The starting design is an antibody Fv that sits against a peptidyl-prolyl cis-trans isomerase from Bacteroidota, with its third heavy-chain loop, CDR-H3, reaching into an aromatic pocket and the neighboring loops spread around the rim.

Target sequence: MSGKIEAQKTAGAAFMAENISKPGVKELPGGIQYEVIKEGTGAMPLVSESVKAHYKGTLLDGKEFDNSFKRGQPFTAPLRALIKGWQVALPMMKEGSHWRLWIPSDLAYGDRGAGNDIPGGATLVFEVELLEVVK

Starting design: VH: QVQLVQSGAEVKKPGASVKVSCKASGYTFTKYYIHWVRQAPGQGLEWMGYIIPSDGKTNYHQNFKDRVTMTRDTSISTAYMELSRLRSDDTAVYYCARTPIYFTEHHALDPWGQGTTVTVSS VL: DIVMSQSPSSLSASVGDRVTITCKSSQSIYDDYFDQYVLAWYQQKPGKSPKLLIYWADILESGVPDRFSGSGSGTDFTLTISSLQPEDFATYYCQQSESGITFGQGTKLEIK

Predicted complex (target, then binder):
């Protein structure tokens, strides 16, 4: 494991240990943390279903790697096609919810990372607006 | 409408080079790998490599490493593949295709360009 | 390179038949971070570029008819067409992307 990957994991673990103490932050399986920005009233998706959502993704330092709000276009995809952290978290969200998620690297892009913006070992921050559970 | 539109057919002599373009539209060019795949007449598909459009980093298959150069121009959302020292067995249809870099499913090539026929003959 | 071996190389079938095409990888193509097999299936008609049918071994691409399905585990994968239609005459390729990209050699499906 490279020193850069280990540094990312160490920084992520330190952040998450402090973050869980903040008011409103709760934990899900796998070490995911979340905060409810807006609670919806609709159905909760099953992992076997598709969702329509807006999202913004950043690193812990705030660097944005993707943002569907800026594109003005939500995505629709099967939950099984998304990173593991979303497969754990979104089934806990009601349609209409807006959550902030902190996802450890083991449930995101792991040691491999993605492209130029997501280093290996990175903990990711998402804001997710679940617009629709698609049967 | 996501599209990859490639440059037209080329006829080359052995020893020459060819440069094929692939213009992307309908999506954010820097959020996807661009791959190049070729298919000789009557043969299967052969992956040549990819480029990451945001910084231009490449990953070439070993069989092409010494002869292929992949580049891009992000200002016009266009990727390029140049193959040098052409031989008759480089006669093929050359495709570009994309896979996502971030977030979702990132393993399937979709869409593909329409293909560019390159014929190498004396 | 991970070798992808398809079987059969060609096959003839009638409209309405159930058709299976297999693909075997020379090593595991399981991605631990996505908990999925990194396997796709493509359809290619003569003179056309390949068309994505299935990714992650068993997820059907949007717009692909539901008579197509994928399955498999370990190193053995199957594409199934449950009721063959005339427009399904094509060559089918499997593809891995766990380590680089390699394709199977293709299976040519001819309609009797």
């Amino acid at each position: 494991m490279s020193g850069k990957i280990e540094a990312q994991k160490t920084a992520g673990a330190a952040f998450m240990a402090e973050n869980i103490s903040k008011p409103g932050v709760k934990e899900l399986p796998g070490g995911i943390q979340y905060e409810v920005i807006k609670e919806g009233t609709g159905a909760m998706p099953l992992v076997s279903e598709s969702v329509k959502a807006h999202y913004k993704g950043t690193l812990l330092d705030g660097k944005e790697f993707d943002n569907s709000f800026k594109r003005g276009q939500p995505f629709t995809a099967p939950l099984r096609a998304l990173i593991k952290g979303w497969q754990v978290a979104l089934p806990m969200m009601k349609e209409g919810s807006h959550w902030r998620l902190w996802i450890p690297s083991d449930l995101a892009y792991g040691d491999r990372g993605a492209g130029n913006d997501i280093p290996g070992g990175a903990t990711l921050v998402f804001e997710v607006e679940l617009l629709e559970v698609v049967k | 409408q996501v599209q990859l539109v490639q440059s037209g057919a080329e006829v080359k002599k052995p020893g020459a080079s060819v440069k094929v373009s692939c213009k992307a539209s309908g999506y954010t060019f820097t959020k996807y790998y661009i791959h190049w795949v070729r298919q000789a007449p009557g043969q299967g598909l052969e992956w040549m490599g990819y480029i990451i459009p945001s910084d231009g980093k490449t990953n070439y298959h070993q069989n092409f490493k010494d002869r292929v150069t992949m580049t891009r121009d992000t200002s016009i959302s266009t990727a390029y593949m140049e193959l040098s020292r052409l031989r008759s067995d480089d006669t093929a249809v050359y495709y570009c295709a994309r896979t996502p870099i971030y977030f979702t499913e990132h393993h399937a090539l979709d869409p593909w360009g329409q293909g560019t026929t390159v014929t190498v003959s004396s | 390179d991970i070798v992808m071996s398809q079987s059969p190389s060609s096959l003839s079938a009638s409209v309405g038949d159930r058709v299976t095409i297999t693909c075997k990888s020379s090593q595991s193509i399981y991605d631990d971070y996505f908990d999925q097999y990194v396997l796709a299936w493509y359809q290619q008609k003569p003179g056309k570029s390949p068309k994505l049918l299935i990714y992650w071994a068993d997820i059907l691409e949007s717009g692909v008819p539901d008579r197509f399905s994928g399955s498999g585990s370990g190193t053995d994968f199957t594409l199934t067409i449950s009721s063959l239609q005339p427009e399904d005459f094509a060559t089918y390729y499997c593809q891995q992307s766990e380590s680089g990209i390699t394709f199977g050699q293709g299976t040519k499906l001819e309609i009797k």

All structures and binding effects described here come from computation, not experiment. Binder residues carry H: or L: for the heavy or light chain, target residues have no prefix, and numbering is sequential along each chain.

The first variant changes H:isoleucine 101 to histidine and H:phenylalanine 103 to isoleucine, both in CDR-H3. H:Ile101 rests on Gly115, and H:Phe103 occupies the pocket formed by Tyr55, Phe75, Trp86 and Phe126. Predicted affinity comes out even with the baseline, the best design so far, which stays unchanged. H:His101 makes no steady contact, while H:Ile103 trades Phe126 for Leu82, suggesting that the pocket accepts an aliphatic side chain.

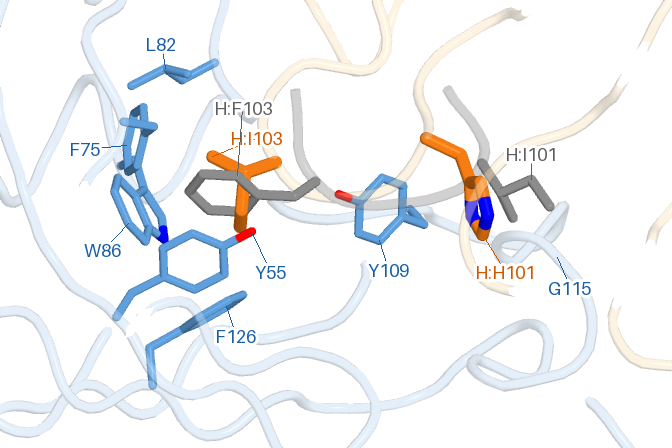
H:Phe103 to isoleucine and H:Ile101 to histidine near Trp86 and Gly115, with old side chains gray, new ones orange and target residues blue. In every panel, a dashed line is a polar contact in that particular model; a bond that most other predictions lack is treated as absent in the text.

The next variant changes H:threonine 99 to serine, at a position without steady target contact, and the pocket residue H:phenylalanine 103 to leucine. With both included, the design is expected to outbind the baseline, and it takes over that role. H:Leu103 keeps the aromatic contacts and adds a backbone-to-backbone hydrogen bond with Ile83. Leucine may let the loop seat better, although its effect cannot be separated from the serine's.

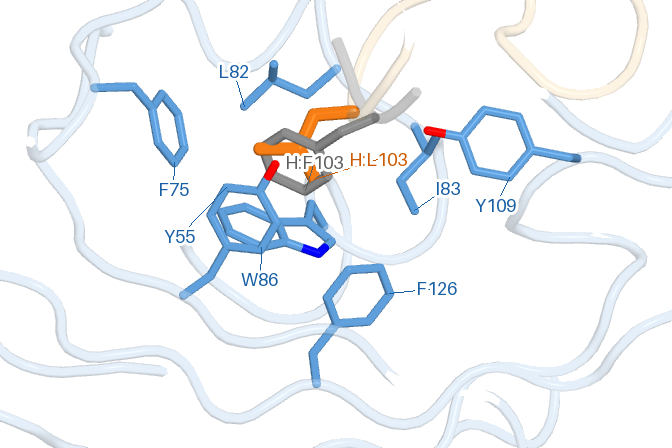
H:Phe103 to leucine among Tyr55, Phe75, Ile83, Trp86 and Phe126.

In CDR-H2, mutating H:isoleucine 52 to threonine alters a residue lying against Gly115 and Asn116. The variant matches the baseline in predicted binding and is set aside. Threonine retains only Asn116, so the Gly115 contact seems dispensable here.

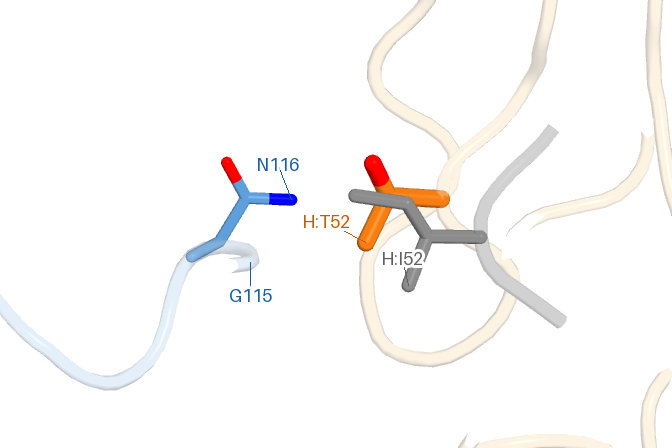
H:Ile52 to threonine beside Gly115 and Asn116.

Another variant returns H:leucine 103 to phenylalanine in the pocket and changes L:tyrosine 33 to isoleucine in CDR-L1. The tyrosine covers Asp106, Tyr109 and Gly110 and hydrogen-bonds to the Asp111 backbone. Computed affinity comes out level, and neither mutation is kept. H:Phe103 lacks the Phe75 contact, and L:Ile33 touches Tyr109 and Arg112. The mutations could be neutral or could offset each other.

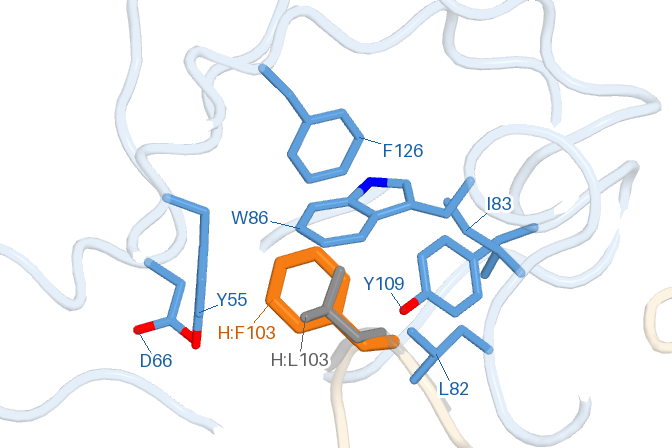
H:Leu103 to phenylalanine among Tyr55, Trp86 and Phe126.

Mutating L:aspartate 35 to glutamate lengthens an acidic side chain that rests on Lys84. With this change, the binder is predicted to track the baseline closely, so aspartate stays. Glutamate forms a salt bridge with Lys84, but one between H:Lys31 and Asp66 disappears, perhaps cancelling the gain.

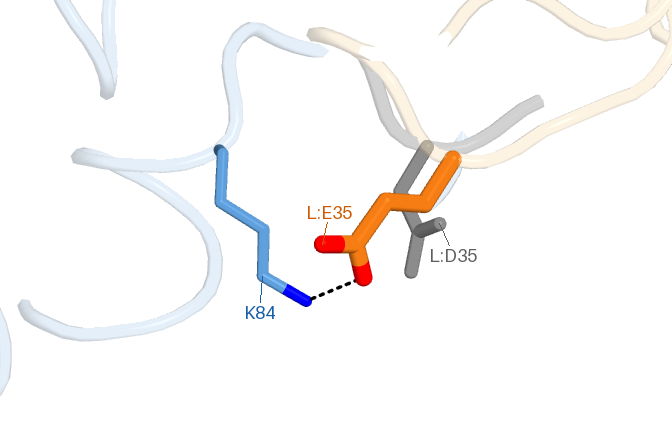
L:Asp35 to glutamate beside Lys84.

In CDR-H3, H:threonine 104 to phenylalanine replaces a residue that hydrogen-bonds to the Ala81 backbone. Modelled binding matches the baseline, which stands. The ring lies against Phe75, Ala77, Ala81 and Leu82, apparently exchanging a polar bond for nonpolar contact of similar worth.

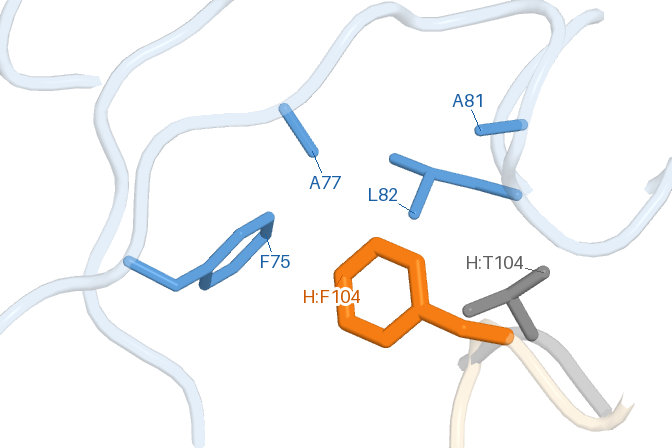
H:Thr104 to phenylalanine near Phe75, Ala77, Ala81 and Leu82.

The next pair is H:lysine 57 to histidine and H:tyrosine 102 to arginine. The lysine touches Asn116, while the tyrosine lies against Phe65, Asp66 and Ile118 and hydrogen-bonds to Asp117. Predicted affinity comes out behind the baseline, and the pair is dropped. H:His57 still touches Asn116. H:Arg102 forms a salt bridge with Asp117 but loses Ile118, hinting that charge pairing does not replace the ring's packing.

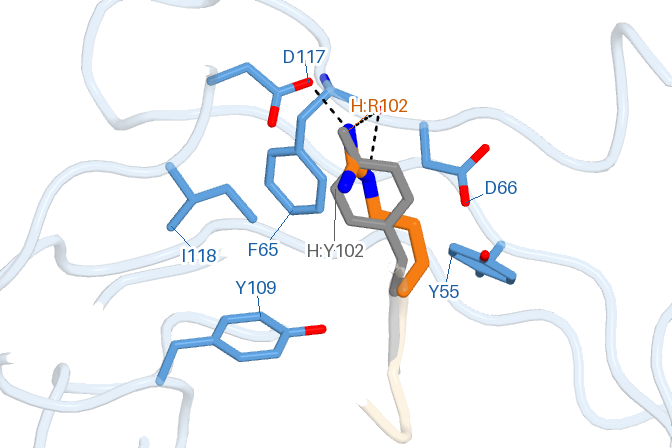
H:Tyr102 to arginine near Phe65, Asp66, Asp117 and Ile118.

Mutating L:tyrosine 33 to leucine, alone, removes the ring that covers Asp106, Tyr109 and Gly110. With leucine in place, the design is expected to outbind the baseline, and the mutation is carried forward. L:Leu33 keeps Tyr109 and Gly110, while the backbone of neighboring L:Asp32 regains a hydrogen bond to Lys84. A smaller side chain may suit this target loop, since that bond also returned in variants that showed no gain.

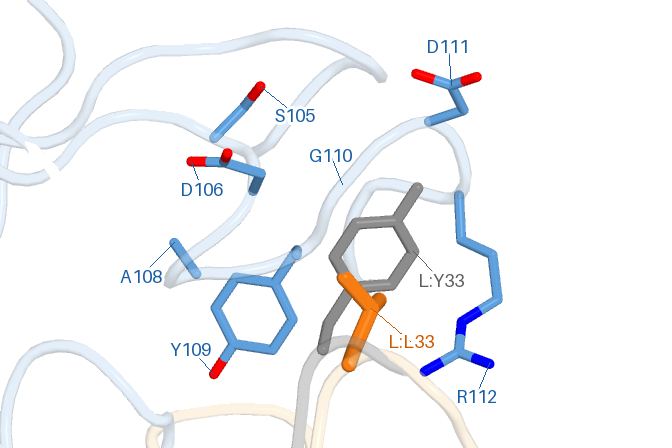
L:Tyr33 to leucine beside Asp106, Tyr109 and Gly110.

Changing H:tyrosine 102 to tryptophan and H:leucine 103 to phenylalanine enlarges both the partner of Asp117 and the pocket residue. This set falls far below the baseline in predicted binding and is discarded. H:Trp102 only grazes the target and lacks the Asp117 bond, while H:Phe103 gains Leu82 but loses Tyr55 and Phe75. Adjacent bulky rings probably fit poorly here.

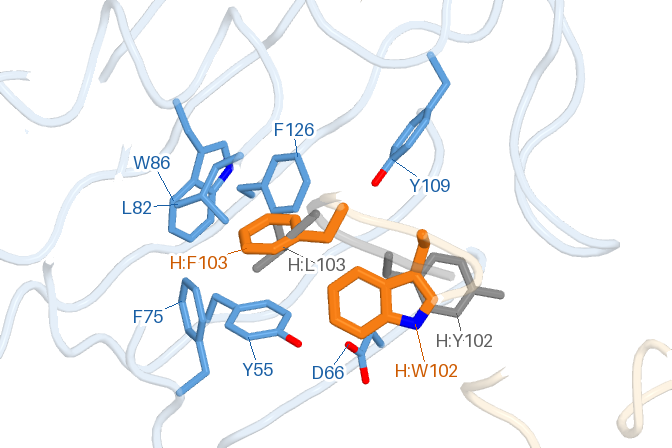
H:Tyr102 to tryptophan and H:Leu103 to phenylalanine near Tyr55, Asp66, Phe75 and Trp86.

The next variant combines H:tyrosine 33 to glutamine with L:aspartate 58 to tyrosine. H:Tyr33 brushes Gly115, and L:Asp58, in CDR-L2, forms a salt bridge with Arg80. Computed affinity comes out behind the baseline, so neither is adopted. Neither new residue holds a steady contact, and L:Gln36 loses a hydrogen bond to Arg80. The looser hold on Arg80 is a plausible cause, though it is not isolated.

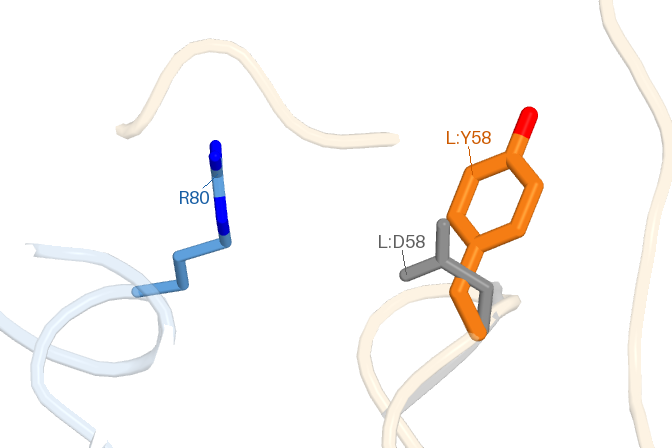
L:Asp58 to tyrosine beside Arg80.

In CDR-H2, H:serine 54 to asparagine extends a residue that scarcely reaches Asn116. With asparagine, the binder is predicted to track the baseline, and serine stays. A hydrogen bond to Asp117 appears, but may only repay the cost of displacing water.

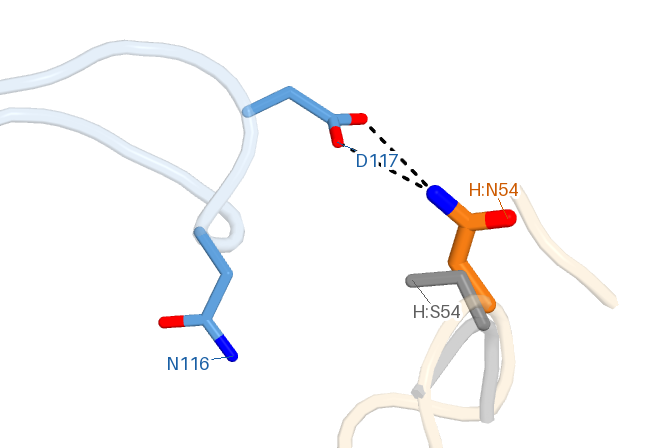
H:Ser54 to asparagine near Asn116 and Asp117.

Mutating H:tyrosine 102 to valine shortens the side chain that spans Phe65, Asp66, Asp117 and Ile118. The variant underperforms the baseline in modelled binding and is dropped. Valine still touches Phe65 and Asp66 but reaches neither Asp117 nor Ile118. This single mutation suggests that tyrosine's reach and hydroxyl matter.

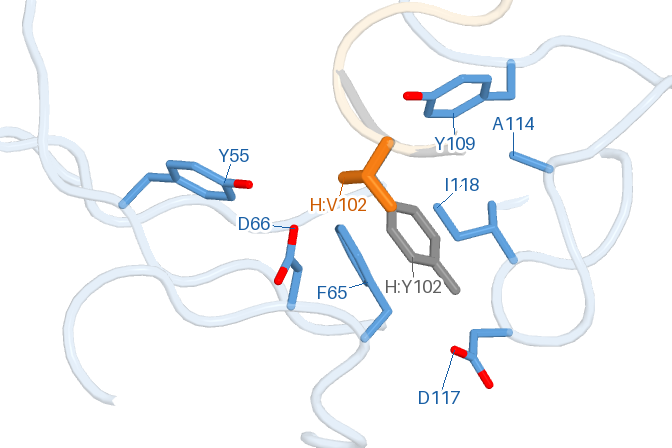
H:Tyr102 to valine near Phe65, Asp66, Asp117 and Ile118.

Another pair is H:lysine 31 to asparagine, in CDR-H1, and L:valine 38 to arginine, in CDR-L1. The lysine touches Asp66 and hydrogen-bonds to the Phe65 backbone, while the valine has no steady contact. Predicted affinity comes out ahead, making this the new baseline. H:Asn31 hydrogen-bonds to Asp66, and H:Leu103 adds packing against Ile83. L:Arg38 lies near Arg112, a normally repulsive arrangement, so the contacts explain the gain only partly and neither mutation can take sole credit.

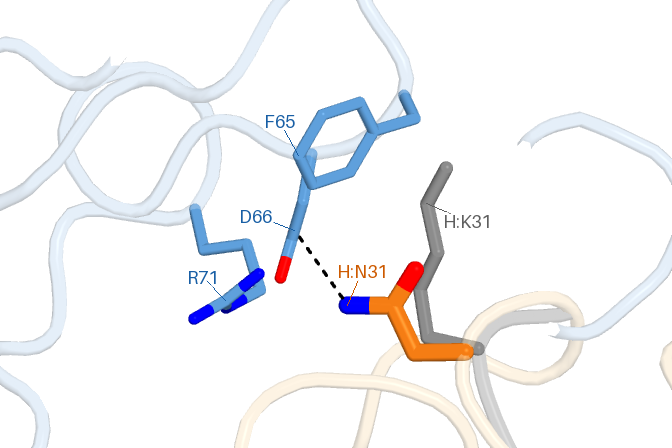
H:Lys31 to asparagine near Phe65, Asp66 and Arg71.

Changing H:leucine 103 to lysine and L:tyrosine 55 to glycine alters the pocket residue and a framework residue resting on Ala81. With both included, the design is expected to bind far more weakly than the baseline, and it is discarded. H:Lys103 keeps its backbone bonds but loses packing against Ile83, Trp86 and Phe126 and approaches the positive Arg71. L:Gly55 makes no steady contact. Burying a charge is probably costly, and the missing tyrosine may add to the loss.

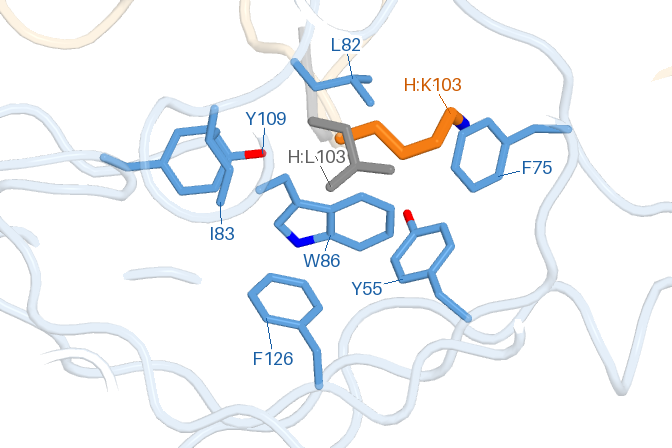
H:Leu103 to lysine among Tyr55, Phe75, Trp86 and Phe126.

Mutating L:leucine 33 to asparagine puts a polar group where leucine now touches Ala108, Tyr109 and Gly110. Predicted binding matches the baseline, so leucine remains. Asparagine keeps Tyr109 and hydrogen-bonds to the Ala108 and Gly110 backbones, while its own backbone bonds to Lys84. Polar bonds can apparently stand in for packing here.

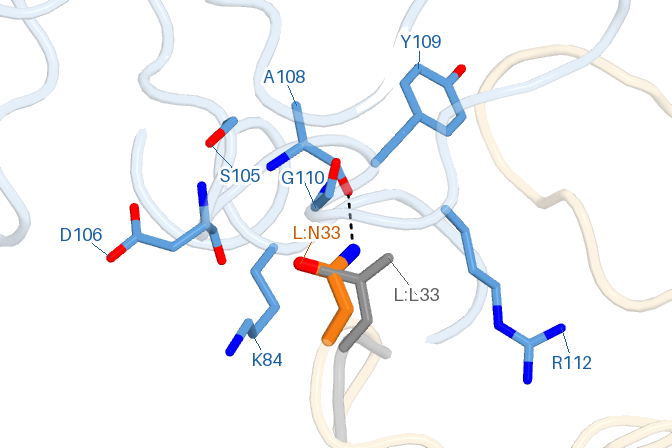
L:Leu33 to asparagine near Lys84, Ala108, Tyr109 and Gly110.

In CDR-H2, H:aspartate 55 to serine removes a charge lying against Asn116. Computed affinity comes out even, and the baseline stands. Serine keeps that contact, so the charge seems unnecessary.

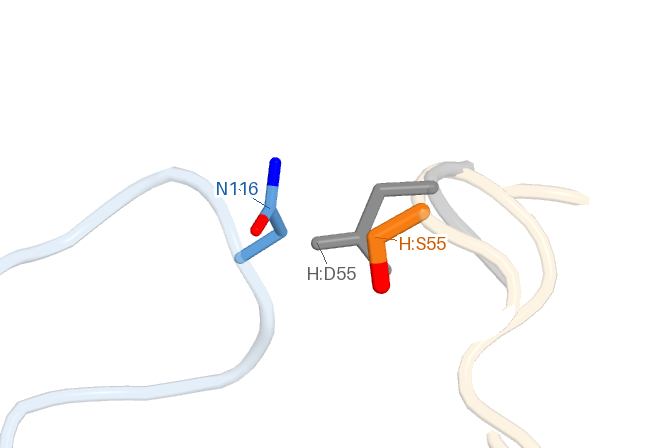
H:Asp55 to serine beside Asn116.

The best design overall carries H:Asn31, H:Ser99, H:Leu103, L:Leu33 and L:Arg38. It is predicted to bind far better than the start, and its interface is modelled with confidence.

Final design: VH: QVQLVQSGAEVKKPGASVKVSCKASGYTFTNYYIHWVRQAPGQGLEWMGYIIPSDGKTNYHQNFKDRVTMTRDTSISTAYMELSRLRSDDTAVYYCARSPIYLTEHHALDPWGQGTTVTVSS VL: DIVMSQSPSSLSASVGDRVTITCKSSQSIYDDLFDQYRLAWYQQKPGKSPKLLIYWADILESGVPDRFSGSGSGTDFTLTISSLQPEDFATYYCQQSESGITFGQGTKLEIK

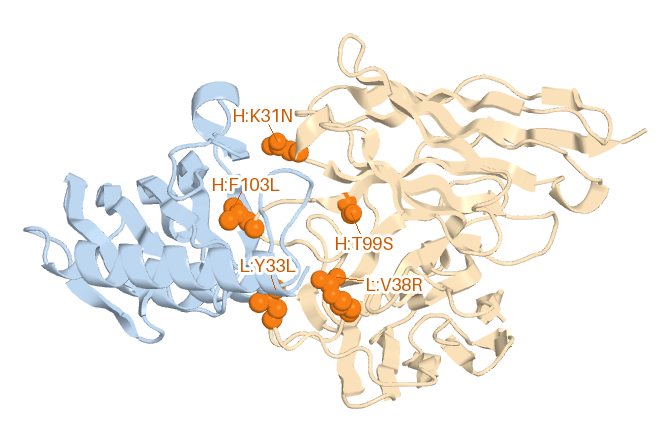
The whole final complex, with the target pale blue, the binder pale orange and side chains that differ from the start as orange spheres.

For this target, the predictions favor an interface centered on CDR-H3. Position H:103 suits a hydrophobic side chain such as leucine in the aromatic pocket, with its backbone bonded to Ile83 and Tyr109, and H:102 suits a tyrosine that reaches Asp117 and Ile118. On the rim, they favor a compact leucine or asparagine at L:33 and, on evidence from paired mutations only, keeping L:Asp58 opposite Arg80 and L:Tyr55 against Ala81. Changes to avoid are shortening H:Tyr102 and, with the same caveat about pairs, replacing it with arginine or tryptophan or putting a positive charge in the pocket. An extra hydrogen bond or salt bridge at the edge does not by itself promise tighter predicted binding.